# Antibody Fv variants against a DUF1801 protein

The target is a DUF1801 domain-containing protein from Micrococcaceae.

Target sequence: MHSIIRESAPSLEPIVRWGLPFYVKDGQDVCYIKPDKEYLVFGFGEVVNPIQEEGAHMHPVAWTITSLDEATEATIRGLVEKAVS

Starting Fv, numbered sequentially along each chain: VH: QVQLLESGGKLVKPGGSLRLSCAASGFTLSDYGMIWIRQAPGKGLEWISYINAEYDFKIYADSLMGRFTISRDNAKNSLYLQMNSLRTEDTAVYYCARVTMEIIDEDYDIQYVDHWGQGTLVTVSS VL: DIVMTQSPLSLPVTPGEPASISCRSSQSVVDNYGNNWLEWYLQKPGQSPQLLIYLASNRFSGVPDRFSGSGSGTDFTLKISRVEAEDAGVYYCMQDRYLPYTFGGGTKVEIK

Here is the predicted structure of the unmutated complex.
Amino acid sequence: MHSIIRESAPSLEPIVRWGLPFYVKDGQDVCYIKPDKEYLVFGFGEVVNPIQEEGAHMHPVAWTITSLDEATEATIRGLVEKAVS
Amino acid sequence: QVQLLESGGKLVKPGGSLRLSCAASGFTLSDYGMIWIRQAPGKGLEWISYINAEYDFKIYADSLMGRFTISRDNAKNSLYLQMNSLRTEDTAVYYCARVTMEIIDEDYDIQYVDHWGQGTLVTVSS
Amino acid sequence: DIVMTQSPLSLPVTPGEPASISCRSSQSVVDNYGNNWLEWYLQKPGQSPQLLIYLASNRFSGVPDRFSGSGSGTDFTLKISRVEAEDAGVYYCMQDRYLPYTFGGGTKVEIK
């Protein structure tokens, strides 16, 4: 997971916040990884909204990942690339 | 009294494997982030790995990814570093160290490495 | 990776006199809350490193008040107001704002 984010957005700088990896640009949190017992959470920083529809009242900001397969990796790479563009 | 005691350092041949131990006393290891740091002879200090307190999230220095594994056994209050495919440039004194996190408010925390073990020497040579 | 540069490399000091050690980072280690993620450690001969100063200026518990840290952004200083014999050893700065965490090359303080 860490390597996927670093490869997709090498401009992001990894830090530790709350004991968790956060990936920042210009001091702002872009995304983070939160491991759990059976799952991994990938989420965006508070001010990041790379998936938005004009006029939408709900925006996806975090995902629970149950398996890190090729399709899931590709989705995460796309999300990270959008978040930094 | 917080103490960390590394063990397991010895002479190994290139390509070999070695497991280091770090015994913690005076605190509950699972309440803290833990790191491994090494110091090659006559060289500076190099961070190698981090394991967080709550979720056993693990981060490695890029140059060591895939060869080294950090882990802990909470029942033994011990931290481990499994080192595989050892190279001569892995020759160093290896330290474990404790990371303290302080919650400042709902949106902000700080952390710092507050205690180091005594170190254990790993020598990789033919 | 953030390069941490310490000076001087070696610092001979007469007991009772002040000492000053510089540490410079290749990038700012200040966060959005104004804290500088820089620590100072002392490694006495034959011992492991021990924490002196965290977040650039805070003395760790049990550290004598003759030790003080200052600086901001990329430029940091450790001062010892009156050096004592037990202060001999190698002093390291470390940044822990960004992964990988990186250390300065060390400053060896010798008592003359």

All structures and binding effects here are computed, not measured.

## The loops around target Glu13 to Pro21

Variant 1 is VH Phe57Tyr/VL Leu99Trp. VH Phe57 rests on target Pro21 and Pro35, while VL Leu99 contacts target Pro14 and Val16 and shares a backbone hydrogen bond with Pro14. The prediction: a worse binder than the starting design, which serves as the reference until a variant beats it. No reliable pose emerges. Both side chains grow, so crowding at either site is possible.

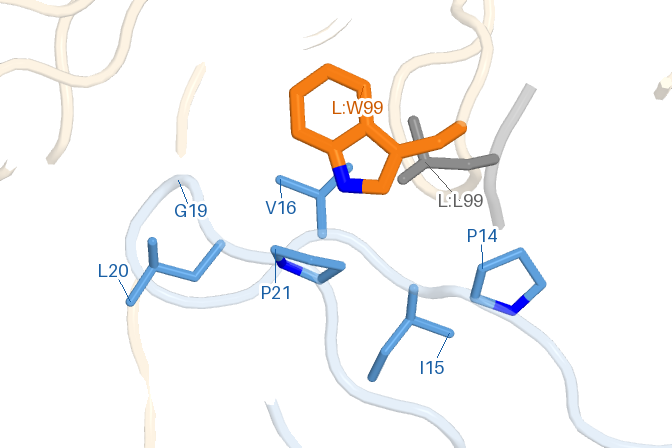
VL Leu99Trp near target Pro14, Ile15 and Val16, with the old side chain gray, the new one orange and target residues blue. In every panel, a dashed line is a polar contact in that particular model; some don't hold up in repeat predictions, and the text doesn't count them.

Variant 2, VH Asp109Pro, replaces a CDR-H3 residue that lies against target Trp18 and hydrogen-bonds to its backbone. In the model, it performs worse than the reference. Its placement is uncertain, but proline has neither a carboxylate nor a backbone NH, and probably cannot keep that bond.

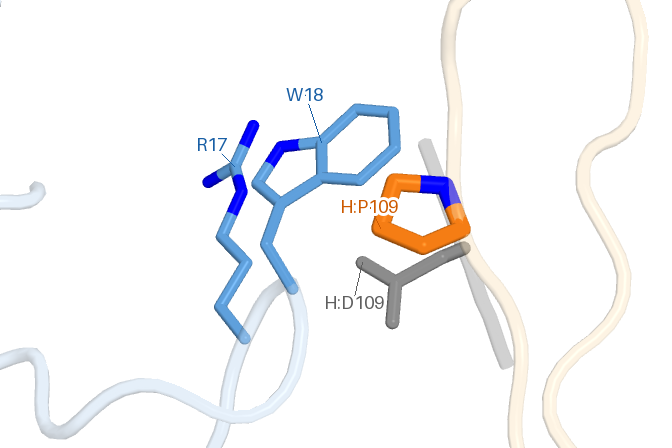
VH Asp109Pro beside target Arg17 and Trp18.

Variant 3, VL Tyr33Met/Tyr101His, changes tyrosines that graze target Arg17 and Val16, respectively. Predicted binding is impaired. There is no dependable structure to explain why, though at least one tyrosine seems to matter more than its light contact suggests.

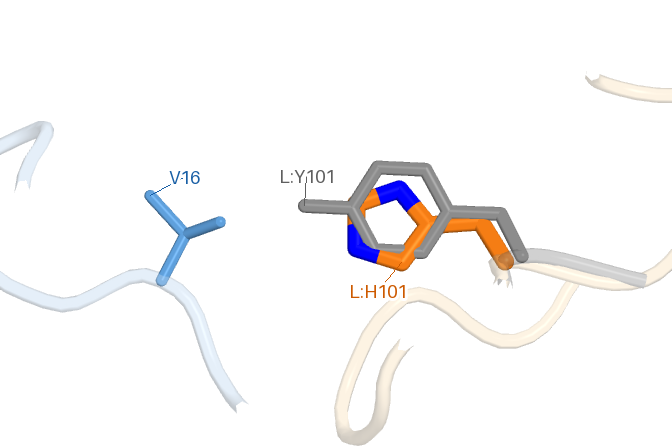
VL Tyr101His beside target Val16.

Variant 4 is VH Asn52Arg/VL Arg97Ser. VH Asn52 hydrogen-bonds to the backbone of target Gly19, and VL Arg97 brushes target Ile15 and Gly27. Relative to the reference, computed binding deteriorates sharply. The pose is unresolved. A long, charged arginine may fit poorly beside the target loop, or VL Arg97 may be needed to support CDR-L3.

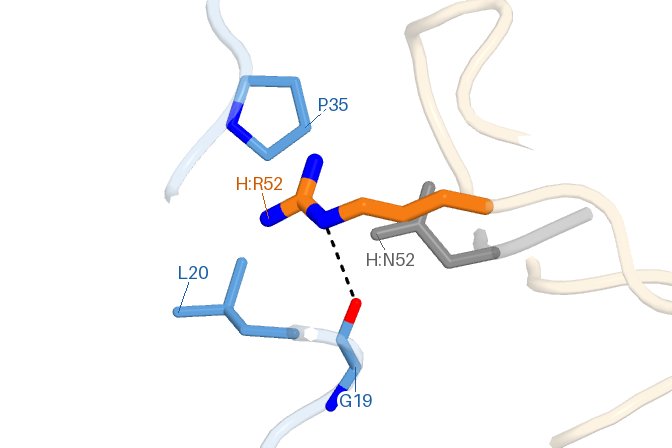
VH Asn52Arg with target Gly19, Leu20 and Pro35.

Variant 5 is VH Tyr50Asn/VL Tyr98Asp. VH Tyr50 covers target Val16, and VL Tyr98 lies along target Glu13 and Ile15. Per the model, the pair probably impairs recognition severely. New contacts cannot be assigned. Lost aromatic cover and repulsion between the aspartate and target Glu13 are both plausible causes.

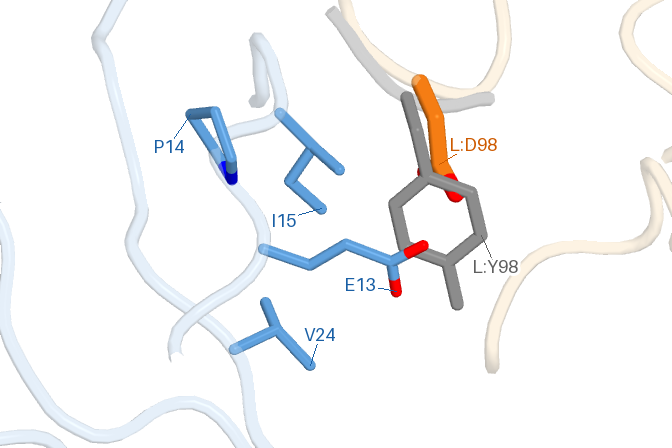
VL Tyr98Asp with target Glu13, Pro14, Ile15 and Val24.

## CDR-H3 and the surrounding contacts

Variant 6, VH Ile104Pro, alters a CDR-H3 residue with no lasting target contact. The prediction: a better binder, carried forward as the reference. The proline makes no steady contact either, but VL Tyr33 gains a hydrogen bond to target Arg17, and VL Leu99 now reaches target Ile15. Proline restricts the backbone, so it may favor a loop shape that seats the Fv better.

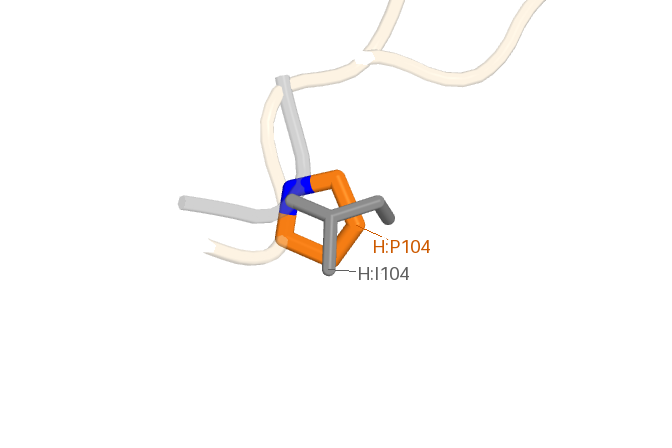
VH Ile104Pro, with no target residue near enough to draw.

Variant 7, VL Tyr98Lys, replaces the ring over target Glu13 and Ile15. It is predicted to perform worse than the reference. The lysine forms a salt bridge with Glu13 but loses Ile15. Elsewhere, VH Phe57 picks up target Ile33, while target Arg17 loses its hydrogen bonds with VH Asp107 and VL Tyr33. The new charge pair apparently does not repay these losses.

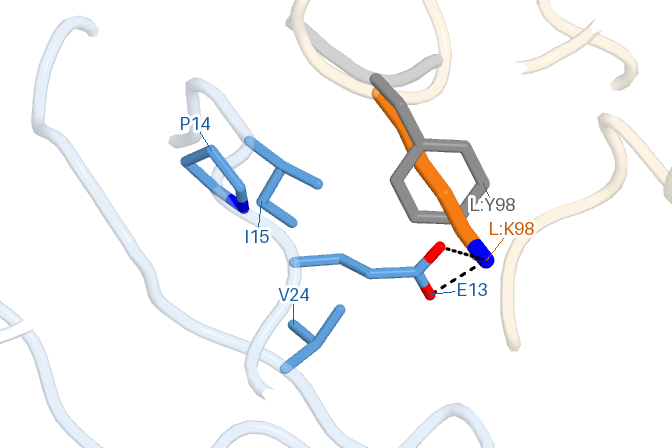
VL Tyr98Lys with target Glu13, Pro14, Ile15 and Val24.

Variant 8 is VH Phe57Leu/VL Gln27Ala. The phenylalanine sits on target Pro21 and Pro35, and the glutamine skims target Glu13. Modelled binding is impaired. Leucine still reaches both prolines, while alanine has no stable contact. Aromatic faces stack well on proline rings, which may explain the cost, although the VL mutation could contribute.

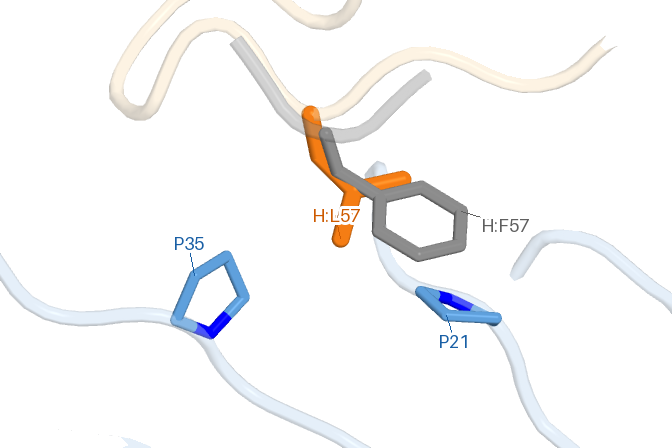
VH Phe57Leu beside target Pro21 and Pro35.

Variant 9 is VH Tyr108Trp/Gln111Leu. In the reference, the tyrosine only brushes target Arg17 and Trp18, as the glutamine does target Val16. Computed binding deteriorates. Tryptophan stays peripheral and leucine settles against Val16, so the contacts do not explain the decline.

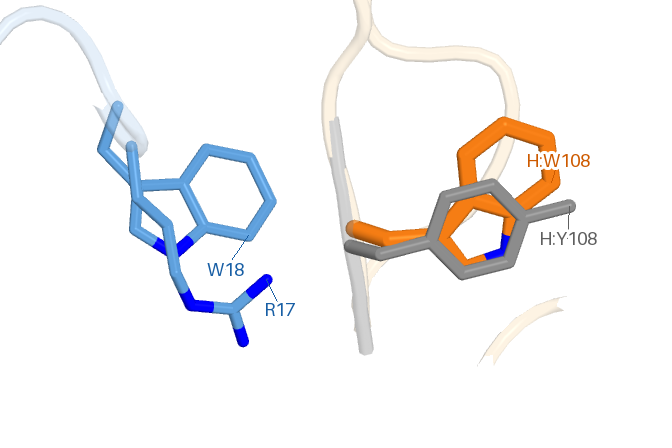
VH Tyr108Trp near target Arg17 and Trp18.

Variant 10, VH Lys58Ser/Tyr108Asn, changes a lysine without steady target contact and the same tyrosine bordering target Arg17 and Trp18. Per the model, recognition probably stays about the same, and the reference is kept. Neither new residue engages the target, though VH Asp109 gains a salt bridge with Arg17. Both original side chains look dispensable, at least when replaced together.

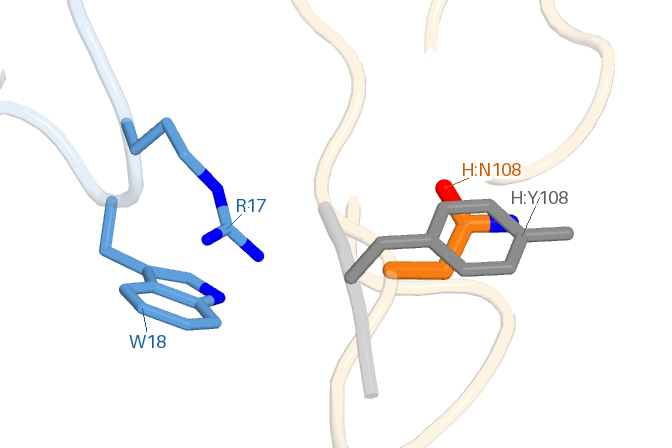
VH Tyr108Asn near target Arg17 and Trp18.

Variant 11 is VH Asp109Trp/VL Asn32Pro. The aspartate contacts target Arg17 and Trp18, bonding to the Trp18 backbone, and the asparagine bonds to the backbone of target Gly27. The prediction: a much worse binder. No trustworthy pose results, but a bulky indole and a rigid proline could each break one of these hydrogen bonds.

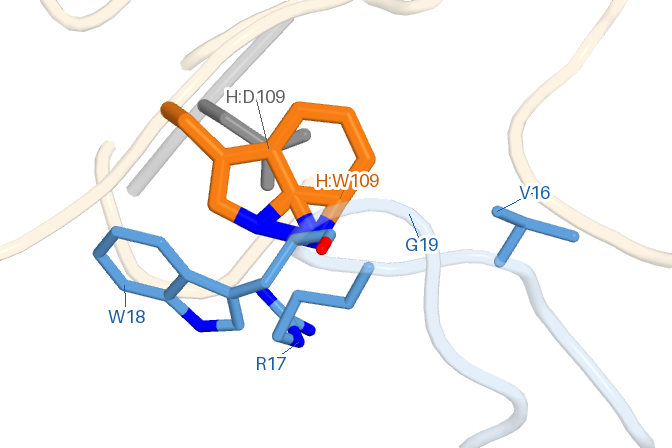
VH Asp109Trp with target Val16, Arg17, Trp18 and Gly19.

## CDR-H2, CDR-L3 and target Val16

Variant 12 is VH Asn52Phe/VL Tyr98Lys. The asparagine hydrogen-bonds to the target Gly19 backbone, and the tyrosine covers target Glu13 and Ile15. The variant performs better than the reference in the model, and both mutations are carried forward.

VH Phe52 trades the hydrogen bond for packing across target Val16, Gly19, Leu20 and Pro21. VL Lys98 pairs with target Glu13 and this time keeps Ile15. VH Phe57 adds target His2 and Ile33, while VH Asp107 loses its bond to target Arg17 and VL Leu99 leaves target Ile15. Since the lysine alone is unfavorable in the same background, the phenylalanine probably drives the gain by covering a largely nonpolar patch. Whether the lysine helps alongside it is untested.

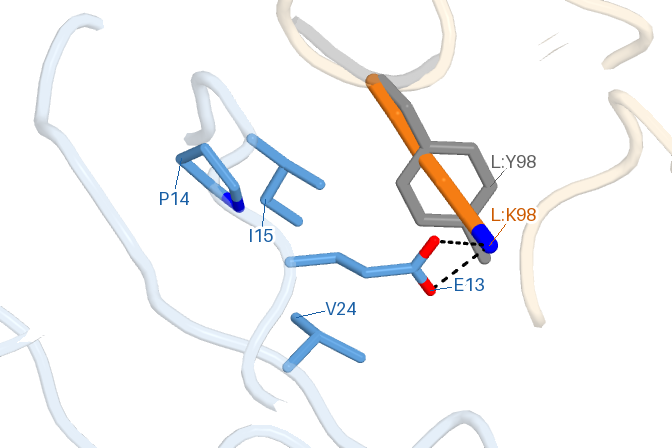
VL Tyr98Lys near target Glu13, Pro14, Ile15 and Val24.

Variant 13, VL Arg97Tyr/Tyr101Arg, swaps residues that lightly touch target Ile15 and Val16, respectively. Predicted binding is severely impaired. The geometry is uncertain. Burying a charge beside Val16 would be costly, and, as in variant 4, removing VL Arg97 may also matter.

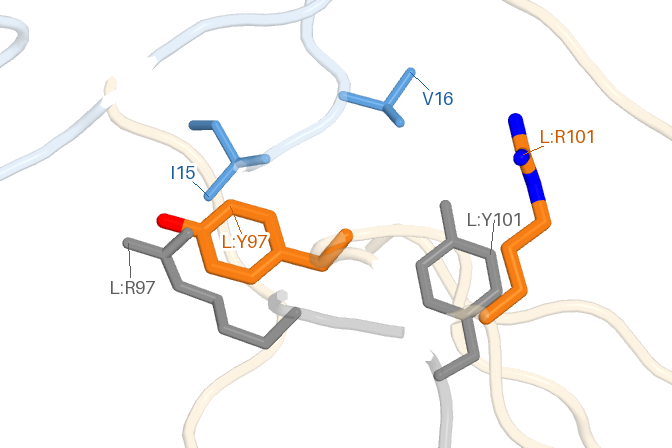
VL Arg97Tyr/Tyr101Arg with target Ile15 and Val16.

Variant 14, VH Tyr55Arg, replaces a ring now lying along target Pro35, Asp36 and Lys37. Relative to the reference, computed binding deteriorates. Arginine keeps these neighbors and adds a hydrogen bond to the Asp36 backbone, so contacts alone give no explanation. Ordering and desolvating a flexible, charged side chain may cost more than the bond returns.

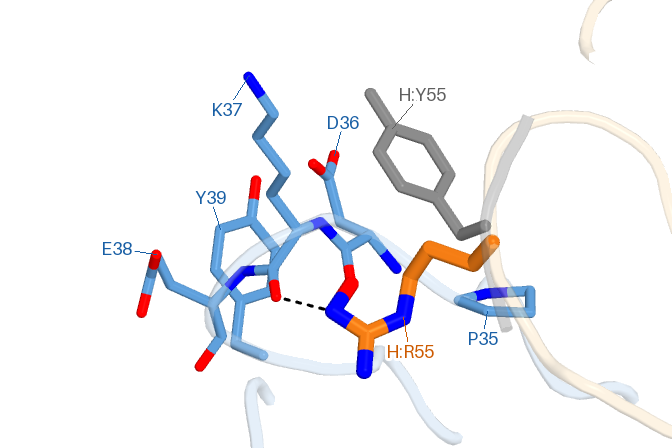
VH Tyr55Arg alongside target Pro35 through Tyr39.

Variant 15, VH Tyr55Ile/VL Asn32His, changes that tyrosine on target Pro35 to Lys37 and the asparagine bonded to target Gly27. Per the model, it probably impairs recognition. Isoleucine reaches only Pro35, and histidine holds no steady contact. Either the smaller footprint or the missing hydrogen bond could be responsible.

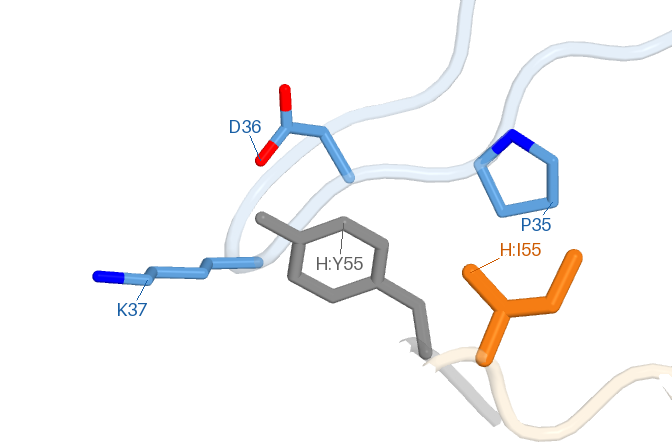
VH Tyr55Ile with target Pro35, Asp36 and Lys37.

Variant 16 is VH Phe52Leu/Phe57His. The first ring spans target Val16, Gly19, Leu20 and Pro21, and the second target His2, Pro21, Ile33 and Pro35. The prediction: a far worse binder. Leucine loses Val16 and histidine loses His2, with their other contacts retained. This surface seems to prefer large nonpolar rings, though the two effects cannot be separated.

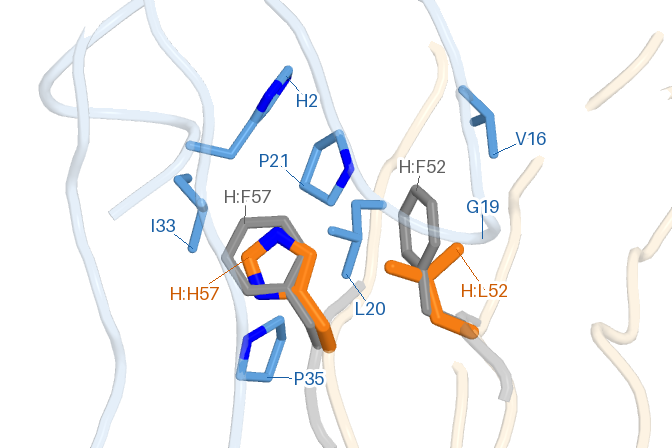
VH Phe52Leu/Phe57His among target His2, Val16, Gly19, Leu20, Pro21, Ile33 and Pro35.

Variant 17 is VH Gln111His/VL Tyr101Trp. The glutamine now rests against target Val16, which the tyrosine scarcely reaches. The variant is predicted to perform better than the reference and replaces it. Both new rings contact Val16. The larger indole plausibly closes a gap, while histidine keeps a polar character that leucine in variant 9 lacks, but neither mutation is tested alone.

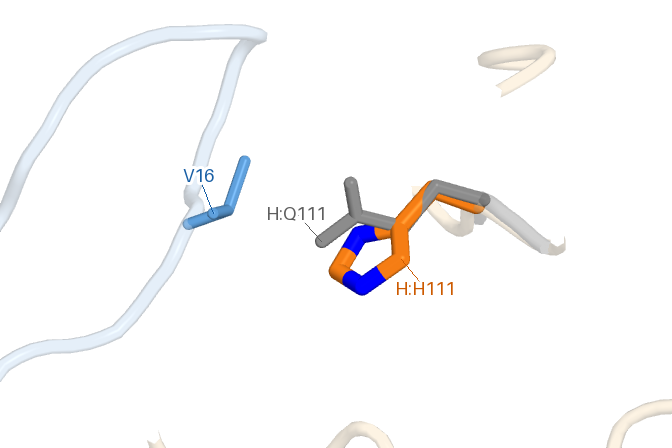
VH Gln111His beside target Val16.

## The whole interface

The best design is variant 17, carrying VH Asn52Phe/Ile104Pro/Gln111His and VL Tyr98Lys/Tyr101Trp. It is predicted to bind far better than the starting Fv, with moderate confidence in the modelled interface.

Final Fv: VH: QVQLLESGGKLVKPGGSLRLSCAASGFTLSDYGMIWIRQAPGKGLEWISYIFAEYDFKIYADSLMGRFTISRDNAKNSLYLQMNSLRTEDTAVYYCARVTMEIPDEDYDIHYVDHWGQGTLVTVSS VL: DIVMTQSPLSLPVTPGEPASISCRSSQSVVDNYGNNWLEWYLQKPGQSPQLLIYLASNRFSGVPDRFSGSGSGTDFTLKISRVEAEDAGVYYCMQDRKLPWTFGGGTKVEIK

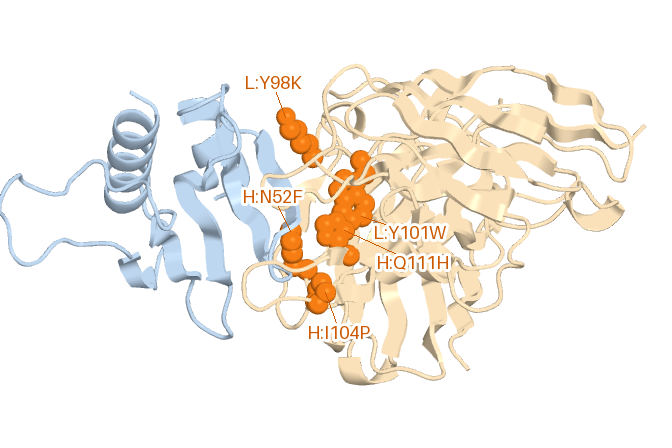
The final complex, with the target pale blue, the binder pale orange and side chains that differ from the start as orange spheres.

The predictions favor aromatic cover of the target's nonpolar surface. VH Tyr50, Phe52 and His111 join VL Trp101 around target Val16, while VH Phe52, Tyr55 and Phe57 cover the region of target Pro21 and Pro35. Hydrophobic VH Met101 and Ile103 meet target Trp18, and proline at VH 104 appears to help indirectly.

Around this core, they favor keeping hydrogen bonds to the target backbone: short, polar VH Asp109 and VL Asn32 at target Trp18 and Gly27, and the VL Leu99 backbone at target Pro14. VH Asp62 and VL Lys98 pair with target Arg6 and Glu13, although the lysine is supported only in company with VH Phe52.

The predictions disfavor proline at VH 109 and arginine at VH 55. Less directly, paired mutations argue against shrinking the CDR-H2 rings, replacing VL Arg97, putting arginine at VH 52 or VL 101, or placing an acid beside target Glu13. An added salt bridge or hydrogen bond is not by itself enough to improve predicted binding, particularly when it costs a well-placed aromatic ring.